# Design review: a minibinder against gamma-glutamylcyclotransferase

This site on a bacterial gamma-glutamylcyclotransferase mixes two kinds of chemistry. Nonpolar groups, including a tryptophan and a proline, lie among arginines and threonines on a surface built from strands and a helix. A binder has to displace water here while compensating any polar groups it buries.

Target sequence: MLYFAYGSNLLPKQMQRRCPGARAVGRGKLDDWQLIFNTRGAANIVPKQGELIYGALWRFLPHHVGLMDLWEGVAHGVYRRAWVRVEQSDEKTRTAITYISDFTAPGHGRPHYITQAILPGADHFQLPDEFRTEIASWLPDRPIGASRPYLGRKAPRRPTSSK

The starting design is an 88-residue minibinder that meets the site with two helices and nearby loops.

Starting sequence: MKDLTDEEMEQLDEFLELFLKAMDIIKKYISKIPKKDIKKILKFYKKLVDKLRKFEEDKGVSLKELKKDAKKFLKFLKKFDKKYGKDD

Structure prediction before any mutation:
Amino acid sequence: MLYFAYGSNLLPKQMQRRCPGARAVGRGKLDDWQLIFNTRGAANIVPKQGELIYGALWRFLPHHVGLMDLWEGVAHGVYRRAWVRVEQSDEKTRTAITYISDFTAPGHGRPHYITQAILPGADHFQLPDEFRTEIASWLPDRPIGASRPYLGRKAPRRPTSSK
Amino acid sequence: MKDLTDEEMEQLDEFLELFLKAMDIIKKYISKIPKKDIKKILKFYKKLVDKLRKFEEDKGVSLKELKKDAKKFLKFLKKFDKKYGKDD
């Protein structure tokens, strides 16, 4: 089974901790999706025609789905599983699971999370420089809503998020 | 959009639910299931995983086939849930 990561699970050290034995497959692209960070600073994706995101594909064993559901707080409605069609290099398309939150109101990404997990993970999978710049644009040096209108439900307040 | 329809996503969700339920039964009763039935479970599991991989790679396996095989697998495994679930 394939899993598509677009947040902190881009970082190989984190994936080995969360889902031991999951294997990196390579980078992938989703057309007509947009990366956001919600009001809690967690990474999310929303449908958006004409936009795209990059991430990584991981090969899961069945028990990894249960582990990732736990990490994503599926039982508590933090994230839910969804299915996506991911374009790999060589124009190959794959069906994969990913995790999406209904908390879509935009905020800033947490600096530690972006700088120490997401961007190093993006380096590992050689995500395009333009997309790395987009990830960094979510750091708190930009006003919320200057270019990111409110689109949805605010996330419940929490002390930290690993996403 | 090279993408899954809402109906296809619903069918994939149903498949995954069936598959994960089947894995939960195996995990719960693995120590009680006879060796010959464990061999049958492993054959079924491998066949299902191979079909899932072919589906993920657009290699001619339909969602209907995946769901049908997952239902058949779960139905077989529910015999052990019924047999050993009374020993709680």

All structures, and the effect of every swap, are computed rather than measured. Each mutant is built on and compared with the baseline, the best design up to that point, and its swaps carry forward only if it becomes the new baseline.

## Helix 1 and the target's strands

After M9I, the binder is predicted to show a large gain in affinity over the starting design. In helix 1, Met9 only grazes the target's Trp83, whereas Ile9 settles against both Trp83 and Thr95. A compact, branched side chain probably fits this strand surface better than flexible methionine. The pose shifts too: binder Asp3 gains a salt bridge to target Arg85 and binder Met1 a backbone hydrogen bond to target Arg94, while binder Leu4 gives up its packing against Trp83 and Arg85. This mutant becomes the baseline.

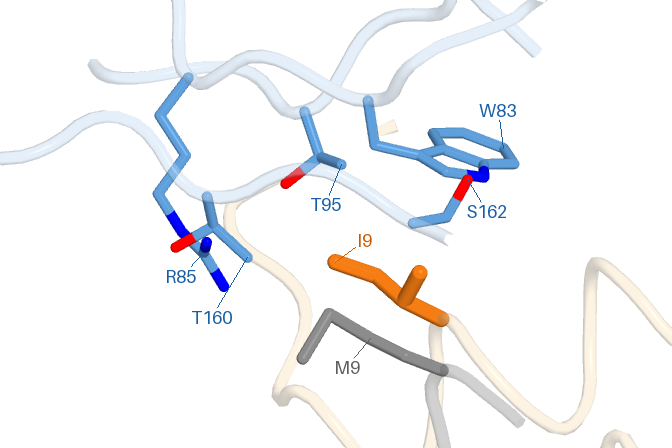
M9I, with the old side chain in gray, the new one in orange, and target residues including Trp83, Arg85 and Thr95 in blue. These views use one predicted model apiece and draw its polar contacts as dashes; some don't hold up in repeat predictions, and the text doesn't count them.

By the model's reckoning, the I9K mutant is a much weaker binder than the baseline. Lys9 loses the target's Thr95 and only skims Trp83. The pose shifts, and the recently gained links to target Arg85 and Arg94 disappear. A flexible, charged side chain seems a poor substitute for isoleucine on this surface.

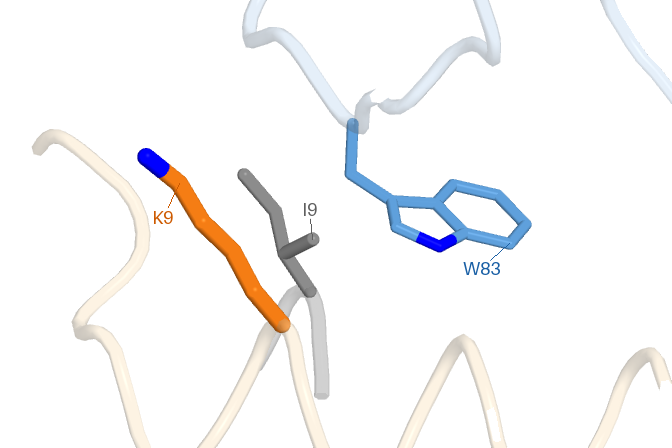
I9K beside target Trp83, with the old binder laid onto the new pose.

## The N-terminal loop and the two helices

With L4S, the binder is expected to bind far less tightly. Leu4, in the N-terminal loop, lies against the target's Thr95 and makes backbone hydrogen bonds to Arg85 and Thr95. Ser4 holds no lasting contact. Serine could form the same backbone bonds, so the leucine side chain may be what holds the loop in position for them.

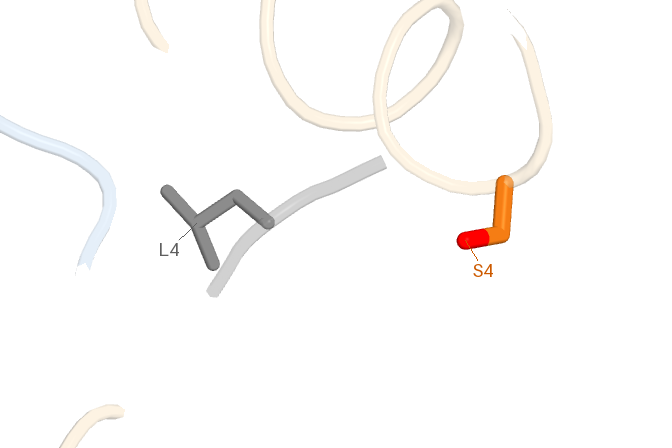
L4S, with no target residue near enough to be drawn.

D13W and Y45V together produce much looser predicted binding than the baseline. In helix 1, Trp13 spreads over the target's Arg81, Trp83 and Ile97 but lacks the hydrogen bond Asp13 makes to Trp83. In helix 2, Tyr45 rests on target Pro62 and His63 and hydrogen-bonds to the latter, while the shorter Val45 falls out of contact. The added packing apparently cannot repay these losses, though neither swap can be blamed alone.

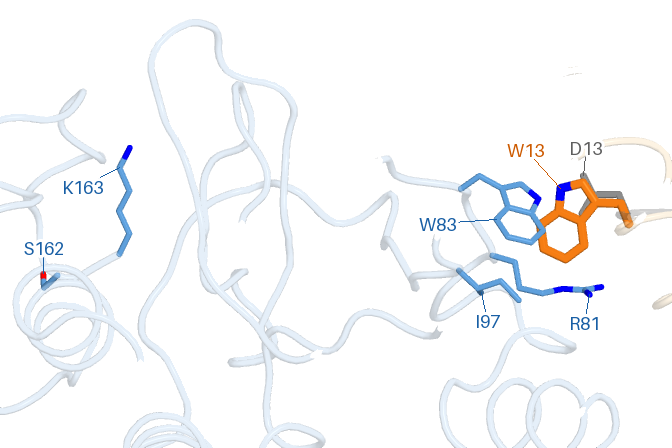
D13W among target residues including Arg81, Trp83 and Ile97.

After K2Y, the binder is predicted to suffer a large loss in affinity. Lys2, in the loop, only brushes the target's Arg94 and Thr95, yet the mutant cannot be placed reliably on the target. Such faint contacts do not explain the result.

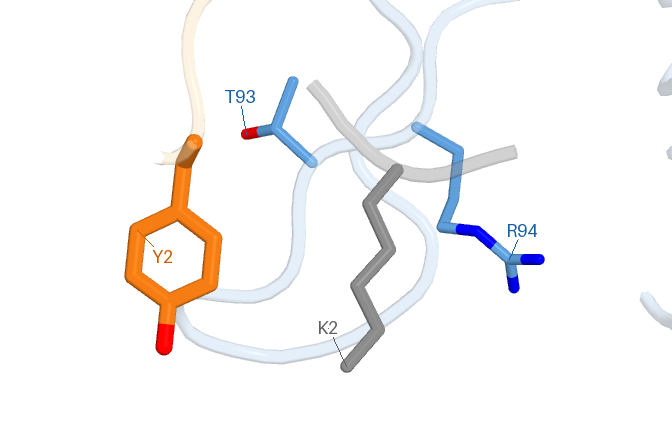
K2Y laid onto the earlier pose, near target Thr93 and Arg94.

As modelled, the mutant with I9K and L20R is a weaker binder than the baseline. Lys9 leans on the target's Trp83 but misses Thr95. Farther along helix 1, Arg20 gives up the contact Leu20 makes with target Val65, and binder Leu4 loses its backbone hydrogen bonds. The loss is milder than for I9K alone, perhaps because the lysine lies closer to Trp83 here.

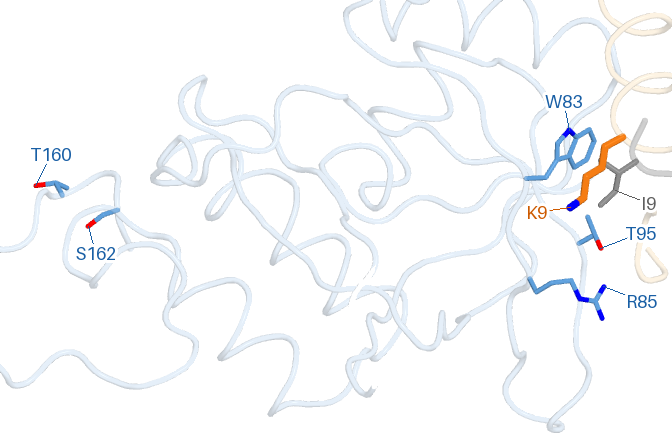
I9K with target residues including Trp83, Arg85 and Thr95.

With M1I and L20N, the binder is expected to bind much less tightly. The binder's Met1 touches the target's own Met1 and makes a backbone hydrogen bond to Arg94, whereas Ile1 hardly reaches target Thr93 and Arg94. Polar Asn20 trades leucine's packing against target Val65 for glancing contact with Gly66, Asp69 and Arg81. Either loss could be responsible.

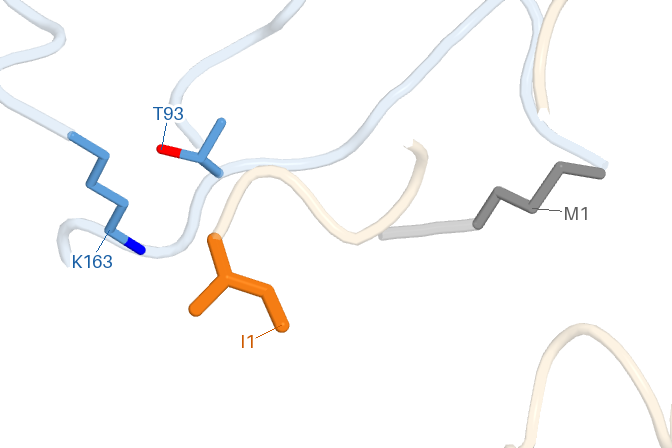
M1I near target Thr93 and Lys163.

## The nonpolar surface from Trp83 to Pro62

L12F and F19P, compared with the baseline, produce far looser computed binding. In the baseline's helix 1, Leu12 contacts the target's Met1 and Trp83, and Phe19 covers Pro62 and His63. The mutant has no dependable pose. Proline is the likelier cause, since it removes an aromatic ring and disrupts helical hydrogen bonding, but this pair does not isolate it.

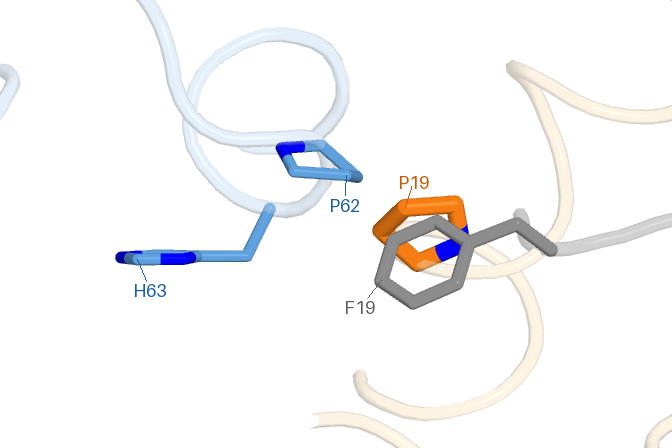
F19P laid onto the earlier pose, beside target Pro62 and His63.

After L4F and I9K, the binder shows a predicted loss in affinity. Phe4 reaches the target's Trp83 and Thr95, keeping the backbone hydrogen bond to Thr95 but not the one to Arg85. Lys9 retains Trp83 and loses Thr95, and binder Asp6 loses its salt bridge to Arg85. The larger ring may partly cover for the missing isoleucine, as the penalty is smaller than with I9K alone.

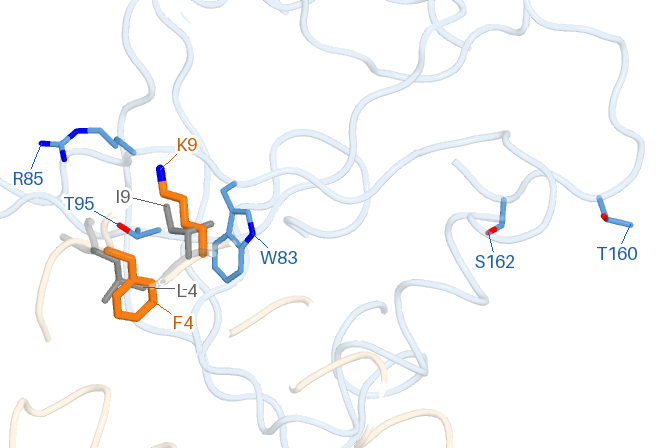
L4F and I9K with target residues including Trp83, Arg85 and Thr95.

By the model's reckoning, the mutant with L4F and L12F is about as good a binder as the baseline. Phe4 preserves leucine's backbone hydrogen bonds and its contact with target Thr95, and adds Trp83. Phe12 meets target Met1 and Trp83 just as Leu12 does. Binder Leu16 and Leu52 lose contact with those residues, Trp83 for the former and Met1 for the latter, so the rings seem to redistribute packing without improving it. The baseline keeps its leucines.

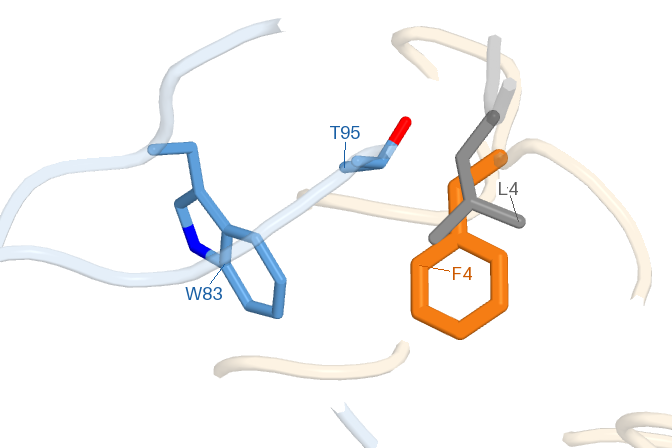
L4F beside target Trp83 and Thr95.

With L16Y, the binder is expected to bind far less tightly. Leu16, in the middle of helix 1, spans the target's Met1, Val65 and Trp83. Tyr16 exchanges Trp83 for Pro62, while binder Leu12 and Leu52 come away from target Met1 and the salt bridge from binder Asp6 breaks. This central position may have too little room for a long ring with a polar tip.

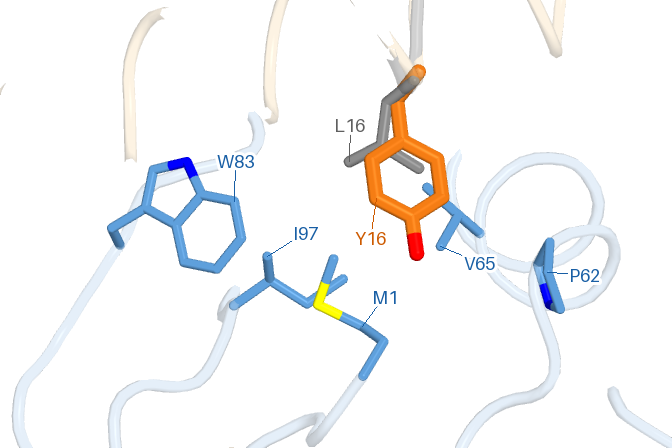
L16Y among target Met1, Pro62, Val65, Trp83 and Ile97.

## Around Pro62 and His63

F19Y and Y45F together produce looser predicted binding than the baseline. In effect, a hydroxyl moves from one binder ring to the other. Both rings still lie against the target's Pro62, and Tyr19 gains a hydrogen bond to its backbone, but both leave His63 and the pose shifts. Losing the hydrogen bonds from Tyr45 to His63 is a plausible cause, though the swaps cannot be separated.

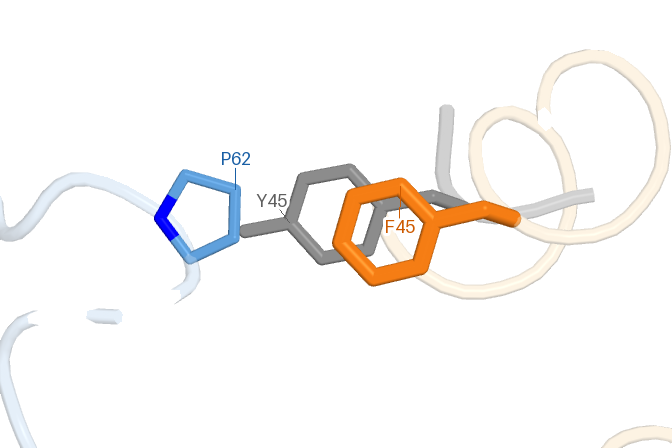
Y45F beside target Pro62, with the old binder laid onto the new pose.

After F15D, the binder is predicted to show a large loss in affinity. Phe15, in helix 1, sits against the target's Pro62, and with aspartate there no reliable complex emerges. Aromatic rings pair well with proline's nonpolar ring, whereas a short carboxylate probably pays to shed water and gets little in return.

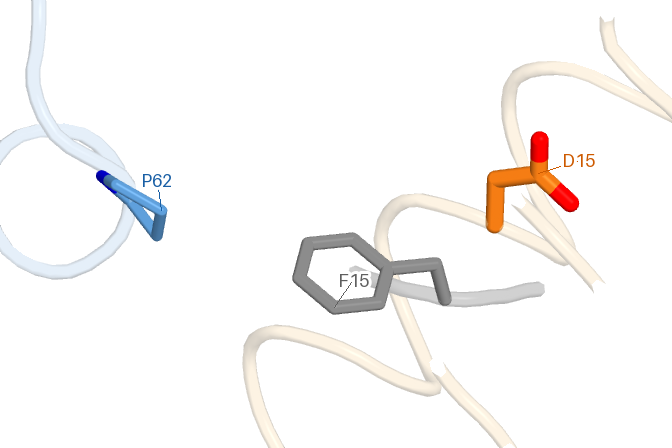
F15D next to target Pro62.

As modelled, the mutant with D3G and L52F is a weaker binder than the baseline. Gly3 gives up the loop's salt bridge from Asp3 to target Arg85 and only grazes Thr95. In helix 2, Phe52 keeps leucine's contacts with target Met1 and Pro62, but binder Leu12, Leu16 and Leu20 each lose some packing. The missing charge, a floppier loop or crowding by the ring could all contribute.

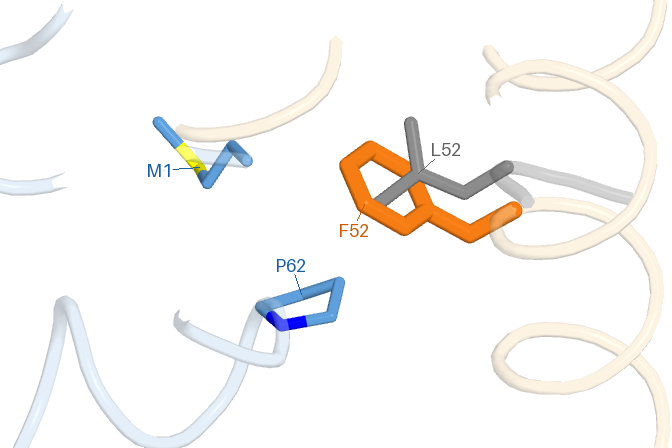
L52F with target Met1 and Pro62.

## The loop beside Arg85 and Thr95

With K2A, the binder is expected to bind much less tightly. As with tyrosine at this position, the mutant has no trustworthy placement. Both a small and a large replacement fare badly, although the slight contact of Lys2 with target Arg94 and Thr95 offers no reason why.

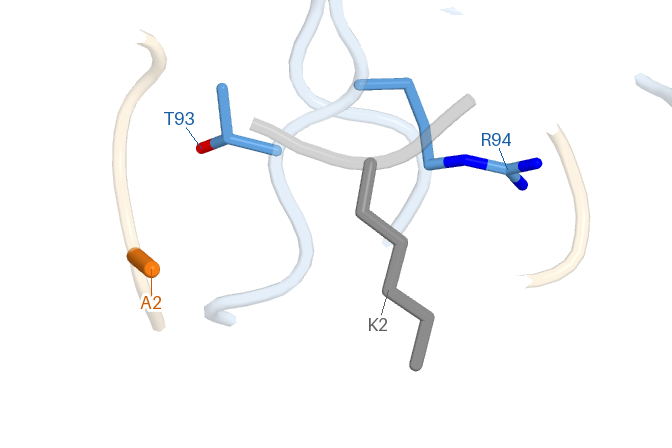
K2A laid onto the earlier pose, near target Thr93 and Arg94.

L4D, compared with the baseline, produces far looser computed binding. Asp4 keeps neither leucine's packing against target Thr95 nor its backbone hydrogen bonds, and neighbouring Asp3 loses its salt bridge to target Arg85. Taken with the serine and phenylalanine mutants, this suggests that position 4 needs nonpolar bulk even with an arginine nearby.

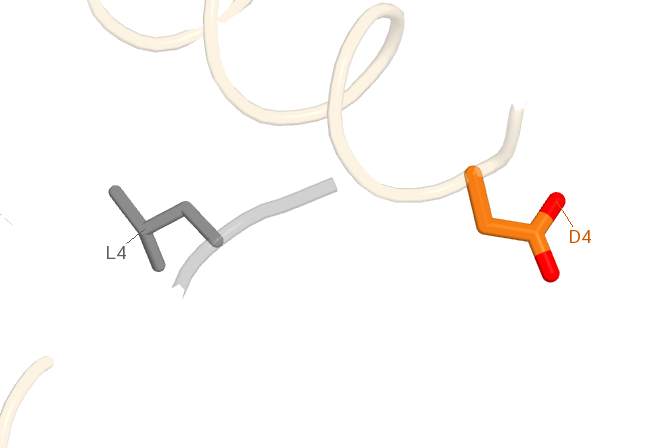
L4D, with no target residue close enough to appear.

## Along helix 1

After E17R and F19E, the binder shows a large predicted loss in affinity. Glu17 forms a salt bridge with the target's Arg81, while the like-charged Arg17 finds no stable partner. Glu19 scarcely meets target Pro62, where Phe19 covers both Pro62 and His63, and the pose shifts. Charge reversal and lost aromatic packing are both plausible causes.

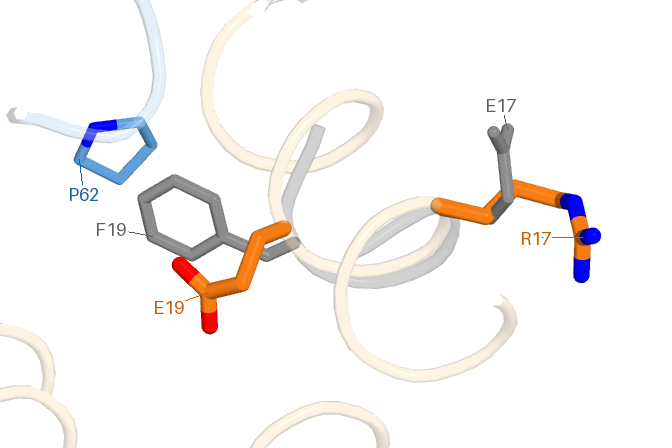
E17R and F19E, with target Pro62 drawn.

By the model's reckoning, the mutant with D13S and A22G is a stronger binder than the baseline. Ser13 keeps the hydrogen bond to target Trp83 without aspartate's packing, and position 22 has no persistent target contact as either alanine or glycine. Binder Met23 gains contact with target Gly66, while binder Met1 leaves target Met1. A neutral serine may cost less to bury beside the indole, or glycine may let the helix adjust, but neither swap is tested alone. Both are carried forward.

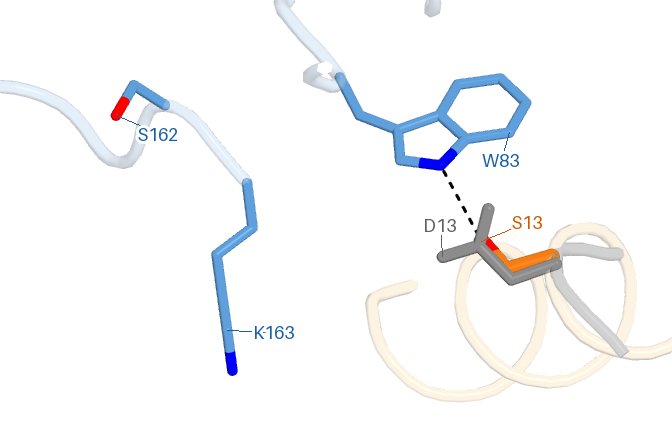
D13S with target Trp83, Ser162 and Lys163.

## The whole interface

The best design overall carries M9I, D13S and A22G. It is predicted to bind far more tightly than the starting design, and its interface is modelled with confidence.

Final sequence: MKDLTDEEIEQLSEFLELFLKGMDIIKKYISKIPKKDIKKILKFYKKLVDKLRKFEEDKGVSLKELKKDAKKFLKFLKKFDKKYGKDD

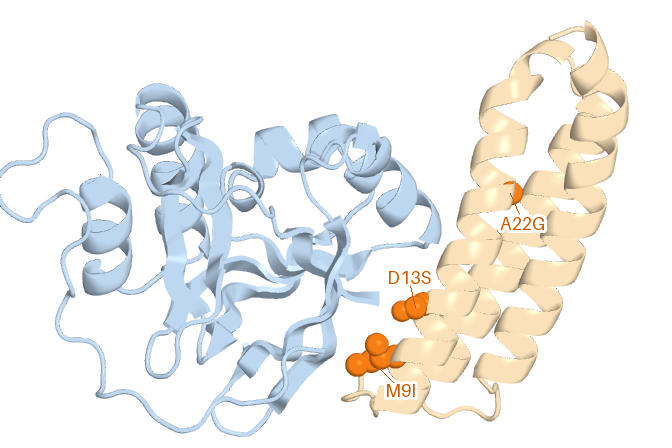
The whole final complex, with the target in pale blue, the binder in pale orange and the side chains that differ from the start as orange spheres.

On the target's strands, the predictions favor nonpolar cover for Trp83 and Thr95. Isoleucine at binder position 9 is the clearest gain, supported by a bulky hydrophobic residue at position 4 and leucines at 12 and 16. Phenylalanines at 4 and 12 are tolerated together, without benefit. Around this core, the favored design has a small hydrogen-bonding side chain at 13 and acidic residues facing the target's arginines: Asp3 and Asp6 for Arg85, and Glu17 for Arg81.

At the target's helix, the predictions favor binder Phe15, Phe19 and Tyr45 around Pro62 and His63, with Leu20 against target Val65 and Leu52 against target Met1 and Pro62. Much of this evidence comes from paired swaps, so it is less certain for individual positions. They also favor keeping binder Lys2, for reasons the contacts leave open. They disfavor small polar or charged side chains at the nonpolar positions 4, 9 and 15, tyrosine at 16, and probably proline or glutamate at 19.